The target is the YlbF family regulator from a Clostridiales bacterium.

Target sequence: MEIMQAAEQLGRAIKESELYRRFESAKSAYENDQTLMGYLGEYQADKKTLERAGQMEEVDTHLVDTLNERIDELYKLVTENPVYIEYVGAQEAVNRLMEEVNIKITHTITGRMPCSHGCADCASCHHEHE

Starting nanobody, numbered sequentially along its chain: EVQLVESGGGLVQAGDSLRLSCTASGRTDRIYAFAWFRQAPGKEREFVSVISWSSGRTDYADSVRGRFSISADSAKNTVYLQMNSLKPEDTAVYYCAVRVLYYYYGARNPGGYDHWGQGTQVTVSS

Folding the sequences together gives this model.
């Protein structure tokens, strides 16, 4: 089997997996949830306003306090939203699958497991990806 | 409010190494990823590298893979970019950025980042 043919078969297997279908469904629900998109848009706008307020020579402490309170509220509204929670979970599951695929390929080629030394908490990353 | 301060930039010759640092302060408890982007004169800001704060997973732009290494020190809220085998094409202002919320934009898109540093200049001469 040629290398590129094998890669294409792997890509199709991933795309047809239950795990990847979950991610596609979660991503679609996330992108089309107008309430959630509204919160994210407001969150980004408020952070920009807060940044500008902090750059002024005279800082409006009432504005800053109001923005920080709203930003905290928006963070909670987003992170507690079931659509957001499912999207994050599905994305993390796809990330783990892709890592496991990479580990399998590396092990088959070299007889060794990959080790990521780019992580500050490398001990927890090194062995949890097996 | 998160504040990001980059350091470690400078002028070096082709083939040299540099290490950039980015330290986060303020409301850092919600950060889940750090990234480096760079912007050369007359070009758009481009992705360089990202590290997940919780998992330690990393990713790199193809142009720097194998030469650059991102790492983190969670005790110091600091990420590093080790840049080896520098080329004149690496000349740019390097920006640190953080992700707090999952946007539908991927980690390589600047729109997926909530806070940015002011940048540090890296210049690689021939």
């Amino acid at each position: 089997m040629e290398i590129m043919q094998a890669a294409e078969q792997l890509g199709r297997a991933i795309k047809e997996s239950e795990l990847y279908r979950r991610f596609e469904s979660a991503k679609s629900a996330y992108e089309n949830d107008q309430t959630l998109m509204g919160y994210l848009g407001e969150y980004q706008a408020d952070k920009k306003t807060l940044e500008r307020a902090g750059q002024m020579e005279e800082v409006d402490t009432h504005l800053v306090d109001t923005l920080n309170e709203r930003i905290d509220e928006l963070y909670k509204l987003v992170t507690e939203n079931p659509v957001y929670i499912e999207y994050v979970g599905a994305q993390e599951a796809v990330n783990r699958l892709m890592e496991e695929v990479n580990i399998k390929i590396t092990h088959t080629i070299t007889g060794r497991m990959p080790c990521s030394h780019g992580c500050a908490d490398c001990a927890s990353c090194h062995h949890e990806h097996e | 409010e998160v504040q990001l301060v980059e350091s470690g930039g400078g002028l070096v010759q082709a083939g040299d190494s540099l290490r950039l640092s980015c330290t986060a302060s303020g409301r850092t408890d919600r950060i889940y990823a750090f990234a480096w982007f760079r912007q050369a004169p007359g070009k758009e800001r481009e992705f360089v590298s990202v590290i997940s704060w919780s998992s330690g997973r990393t990713d790199y732009a193809d142009s720097v893979r194998g030469r650059f290494s991102i790492s983190a020190d969670s005790a110091k809220n600091t990420v590093y970019l080790q840049m080896n085998s520098l080329k004149p094409e690496d000349t740019a202002v390097y920006y640190c950025a953080v992700r707090v919320l999952y946007y539908y934009y991927g980690a390589r898109n600047p729109g997926g980042y909530d806070h940015w540093g002011q940048g540090t200049q890296v210049t690689v001469s021939s």

All structures and binding outcomes here come from computation, and none has been measured in an experiment.

The first mutant changes the starting nanobody, our initial reference, by Tyr104→Phe in CDR3, where the tyrosine rests against target Tyr30 and Glu31. The modelled interaction gets weaker, and no reliable pose emerges. Only a hydroxyl is removed, and the contacts do not explain its effect.

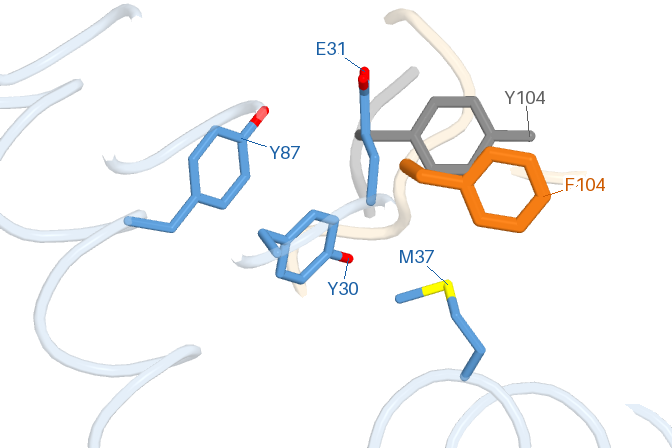
Tyr104→Phe near target Tyr30 and Glu31, with the old side chain gray, the new one orange and target residues blue. Only one of the repeated predictions is pictured each time, with dashes for its possible hydrogen bonds; some don't hold up in repeat predictions, and the text doesn't count them.

Arg30→Gln alters a CDR1 residue that forms a salt bridge with target Asp72 and leans on Tyr75. Predicted affinity falls. The binder's placement becomes uncertain, plausibly because neutral glutamine cannot replace the charge pairing.

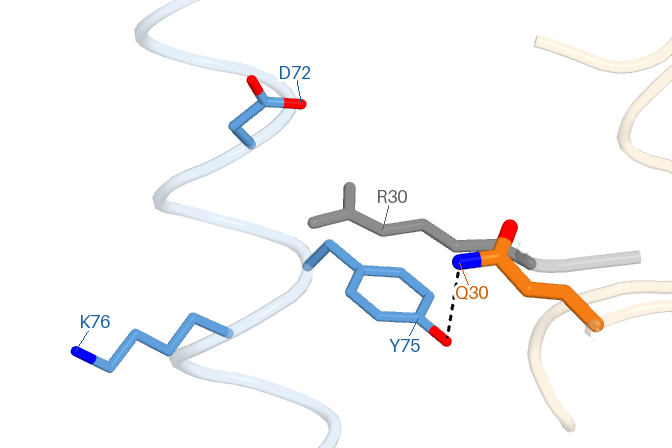
Arg30→Gln beside target Asp72, Tyr75 and Lys76.

Arg30→Met replaces the same arginine, together with His115→Glu at a CDR3 residue that grazes target Lys47. This mutant is far less likely to bind, by the model, and has no dependable pose. Losing the Asp72 salt bridge may again contribute, though the two mutations cannot be separated.

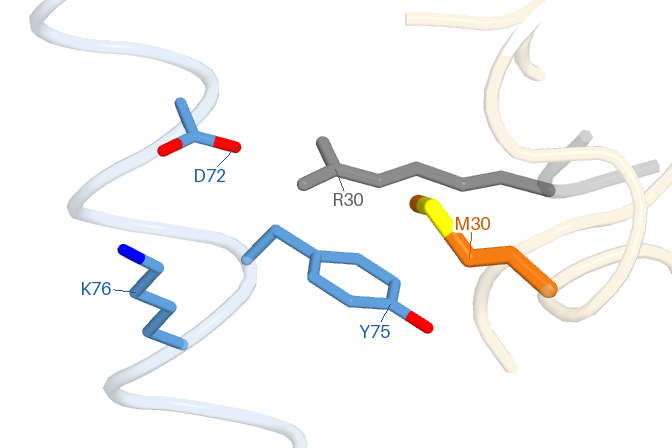
Arg30→Met beside target Asp72, Tyr75 and Lys76.

Gly56→Val, at a CDR2 position without steady target contact, comes with Tyr102→Trp in CDR3. Binder Tyr102 hydrogen-bonds through its backbone to target Tyr30 and Tyr84, lies against Tyr84, Tyr87 and Val88, and also hydrogen-bonds to Glu92. The pair is predicted to diminish binding greatly. No clear pose remains; tryptophan may be too bulky, although valine could also strain its loop.

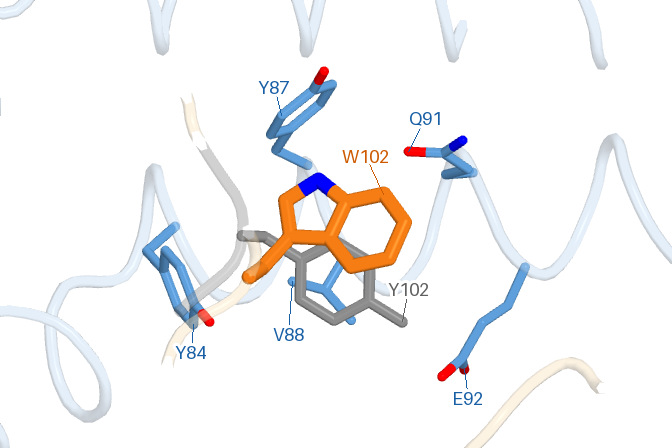
Tyr102→Trp among target Tyr84, Tyr87, Val88 and Glu92.

Asp114→Ile changes a CDR3 residue that only brushes target Tyr43 and Lys47. Predicted affinity falls sharply, and the binder cannot be placed reliably. Such light contact hardly explains the loss, but the aspartate may support the loop's shape or complement the lysine's charge.

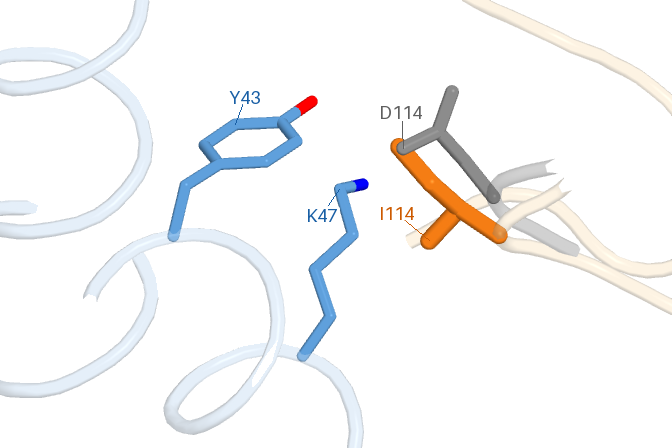
Asp114→Ile, laid onto the reference pose, near target Tyr43 and Lys47.

Leu101→Arg replaces a CDR3 leucine nestled among target Leu40, Tyr43, Tyr75 and Val78. The modelled interaction gets much weaker, with no trustworthy pose. Burying a charge in this hydrophobic patch is probably costly.

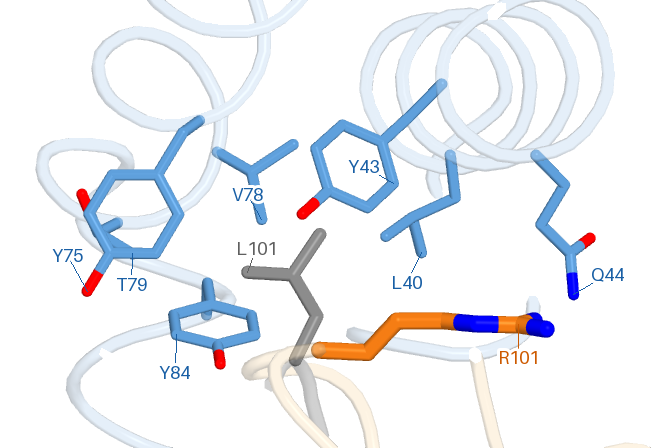
Leu101→Arg, laid onto the reference pose, among target Leu40, Tyr43, Tyr75 and Val78.

The next mutant combines Arg57→Phe and Tyr102→Leu. In CDR2, Arg57 forms salt bridges with target Glu92 and Glu99 and touches Asn95, while binder Tyr102 occupies the patch around target Val88. Predicted affinity rises sharply, and this becomes the reference.

Phe57 rests on target Asn95, and Leu102 keeps the backbone bonds and packing, losing the Glu92 bond but reaching target Gln91. The pose shifts, adding a salt bridge from binder Glu1 to target Lys47 and hydrogen bonds from binder Tyr32 and Tyr105 to target Glu92 and Gln44, respectively. Better overall seating may explain the gain, which cannot be assigned to either mutation alone.

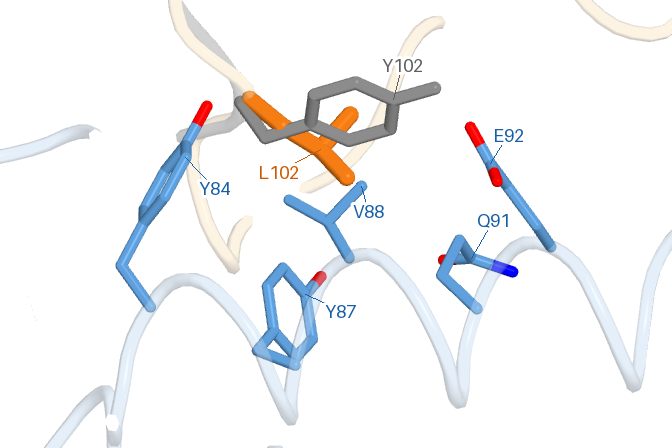
Tyr102→Leu among target Tyr84, Tyr87, Val88 and Gln91.

Leu101→Ile and Tyr103→Ile come together in CDR3. The leucine now touches target Tyr43, Tyr75 and Val78, and the tyrosine covers Leu40 and Gln44. By the model, binding is less likely. Ile101 adds target Leu40 and Tyr84, but Ile103 only skims the surface, and the links from binder Glu1 and Tyr105 disappear. Lost aromatic packing at 103 is a plausible cause.

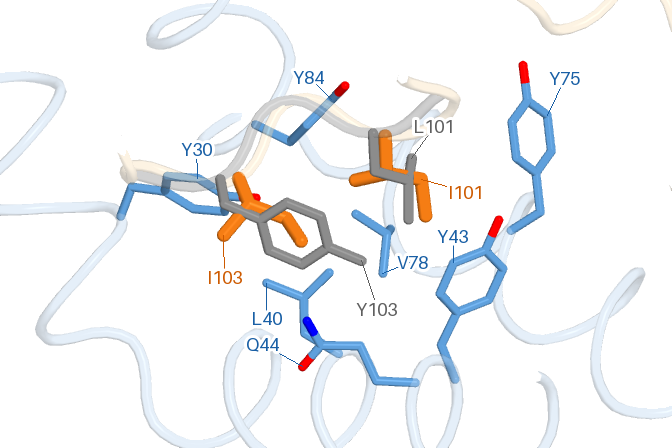
Leu101→Ile and Tyr103→Ile near target Leu40, Tyr43, Gln44 and Tyr75.

Gly56→Asp changes the noncontacting glycine, while Leu102→Tyr restores tyrosine where leucine meets target Tyr84, Tyr87, Val88 and Gln91. The modelled interaction gets far weaker. Tyr102 regains its bond to target Glu92, but binder Glu1, Tyr32 and Tyr105 lose their polar links. Tyrosine may compete with Tyr32 for that glutamate, and Asp56, grazing target Glu99, may add repulsion.

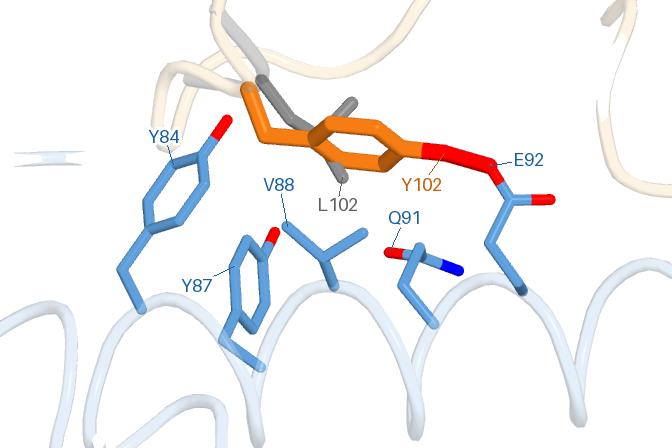
Leu102→Tyr among target Tyr84, Tyr87, Val88 and Glu92.

Gly56→Asn changes that glycine alone. Predicted affinity is essentially unchanged, and the reference stays. Asparagine makes no lasting contact either, suggesting that glycine is not essential here, though valine and aspartate could behave differently.

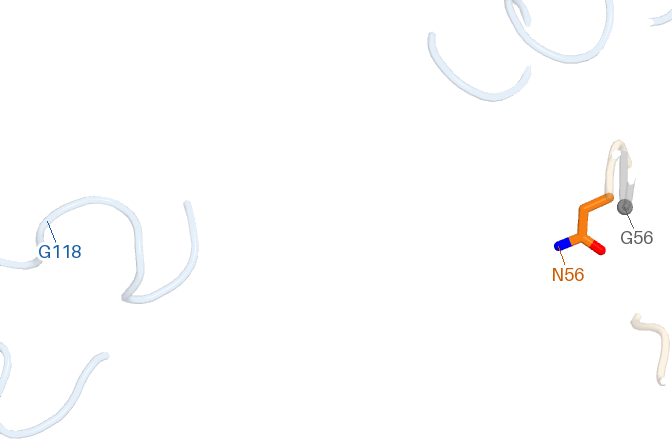
Gly56→Asn near target Gly118.

Ile51→Leu, at a CDR2 position with no regular target partner, accompanies Leu101→Gln at the patch of target Tyr43, Tyr75 and Val78. Together they are predicted to diminish binding severely, leaving the pose unresolved. Polar glutamine probably suits this patch poorly, as with arginine, though Leu51 may share responsibility.

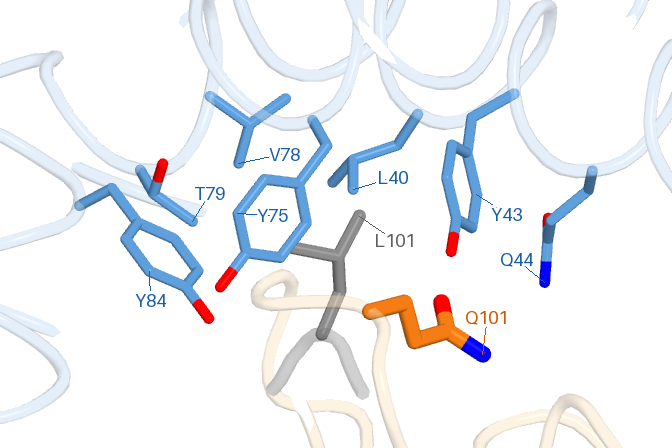
Leu101→Gln, laid onto the reference pose, among target Tyr43, Tyr75 and Val78.

Tyr32→Phe alters the CDR1 residue bonded to target Glu92, and Tyr103→Arg replaces the ring lying on target Leu40 and Gln44. Predicted affinity falls steeply, without a credible pose. Losing the hydroxyl at 32, putting a charge beside the target's leucine, or both could be responsible.

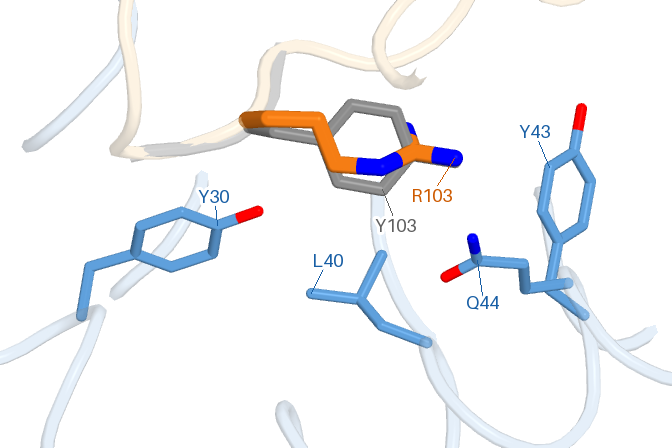
Tyr103→Arg near target Tyr30, Leu40, Tyr43 and Gln44.

Gly112→Glu adds a side chain at a CDR3 position lacking steady target contact. The modelled interaction gets stronger, so the mutation joins the reference. Glu112 finds no stable partner on the target, and binder Tyr105 loses its bond to target Gln44, so the contacts do not explain the gain.

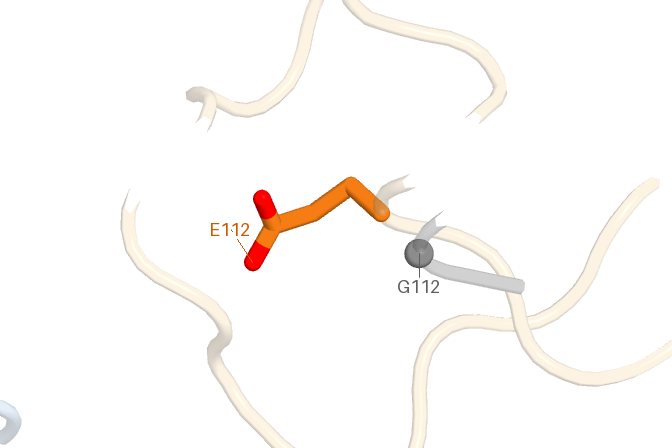
Gly112→Glu, with no target residue close enough to draw.

Phe57→Leu replaces the ring resting on target Asn95. Predicted binding holds level, and the reference keeps phenylalanine. Leucine touches target Asn95, Glu99 and His117, suggesting that an aromatic ring is optional here.

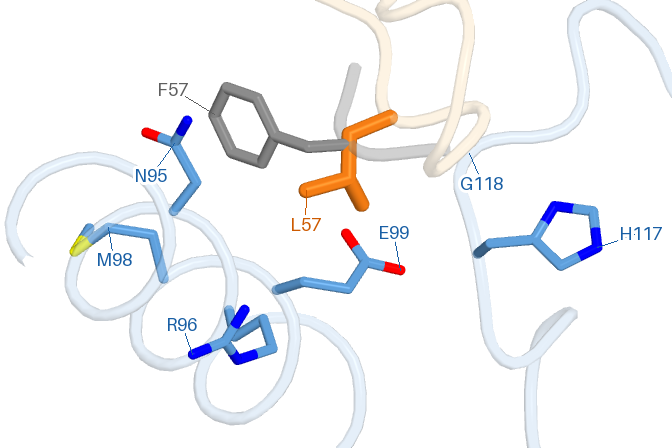
Phe57→Leu near target Asn95, Glu99 and His117.

Phe57→Pro changes the same partner of target Asn95. This time the model finds binding less likely. Proline touches target His117 instead; it may be too short to reach the asparagine, or may constrain CDR2 unfavorably.

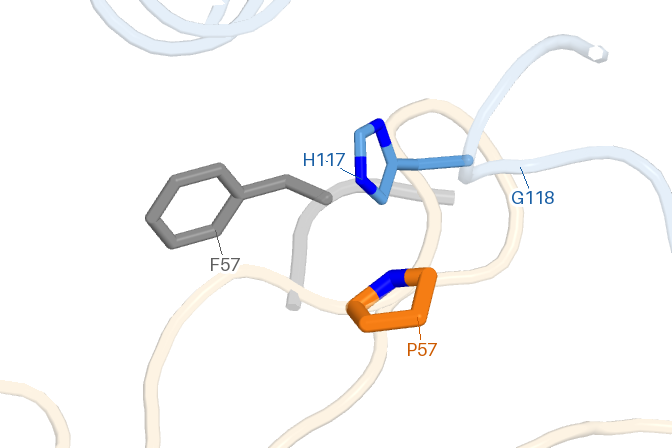
Phe57→Pro near target His117 and Gly118, with the old binder laid onto the new pose.

Ser55→Tyr enlarges a CDR2 residue that has no persistent target contact. Predicted affinity stays about the same, and the mutation is not kept. Tyr55 lies on target Glu92 and hydrogen-bonds to Asn95, but binder Tyr32 and Leu102 stop packing against Glu92 and Gln91, respectively. The gains and losses may cancel.

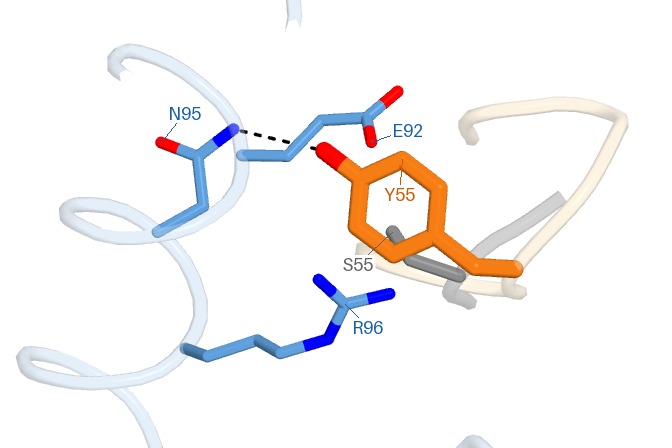
Ser55→Tyr beside target Glu92, Asn95 and Arg96.

Tyr104→Gly removes a side chain that now touches target Tyr30, Glu31 and Met37. It is predicted to boost binding and is carried forward. Gly104 merely brushes target Lys27, Tyr30 and Tyr87, but binder Tyr103 gains a backbone hydrogen bond to target Tyr30. Glycine may let the loop settle in a way that a ring cannot, although the earlier phenylalanine was tried in a different reference.

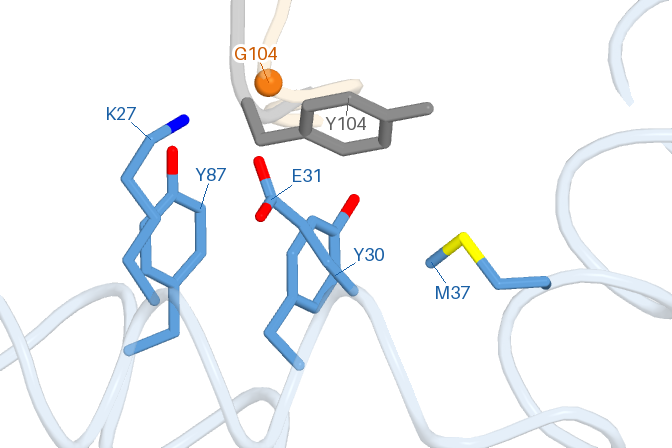
Tyr104→Gly near target Lys27, Tyr30, Glu31 and Met37.

The best design overall carries Arg57→Phe, Tyr102→Leu, Tyr104→Gly and Gly112→Glu. Its predicted affinity is far above the starting nanobody's, and its interface is modelled with confidence.

Final sequence: EVQLVESGGGLVQAGDSLRLSCTASGRTDRIYAFAWFRQAPGKEREFVSVISWSSGFTDYADSVRGRFSISADSAKNTVYLQMNSLKPEDTAVYYCAVRVLLYGYGARNPGEYDHWGQGTQVTVSS

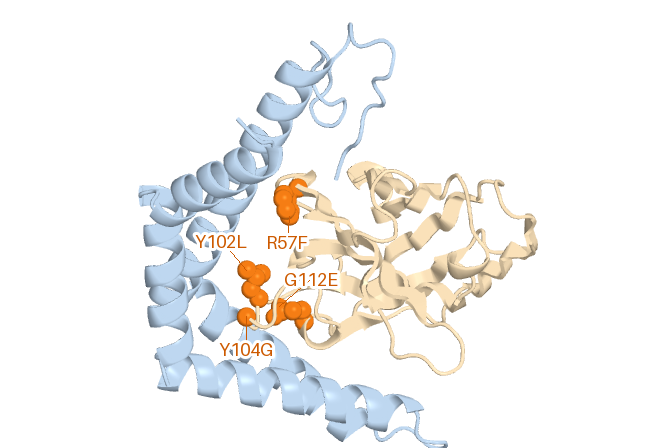
The final complex, with the target pale blue, the binder pale orange and side chains that differ from the start as orange spheres.

For this target, the predictions favor a hydrophobic CDR3 core against the helices. Binder Leu101 fits target Tyr43, Tyr75, Val78 and Tyr84, with binder Val100 also on Tyr75. Leu102 meets target Tyr87, Val88 and Gln91, and the ring of Tyr103 covers target Leu40, Tyr43 and Gln44. Backbone hydrogen bonds to target Tyr30 and Tyr84 secure this stretch, with glycine favored at 104.

Around that core, they favor phenylalanine or leucine at 57, glutamate at 112 for unclear reasons, and complementary polar groups. Binder Arg27 and Arg30 pair with target Asp72, Tyr32 with target Glu92, and Glu1, Asp114 and His115 gather at target Lys47. Binder Tyr105 again bonds to target Gln44 in the final model.

The predictions argue against charge at 101, proline at 57, and giving up Arg30 or Asp114. Less certainly, because these were tried only in pairs, they disfavor glutamine at 101, large aromatics at 102, and replacing the tyrosines at 32 and 103.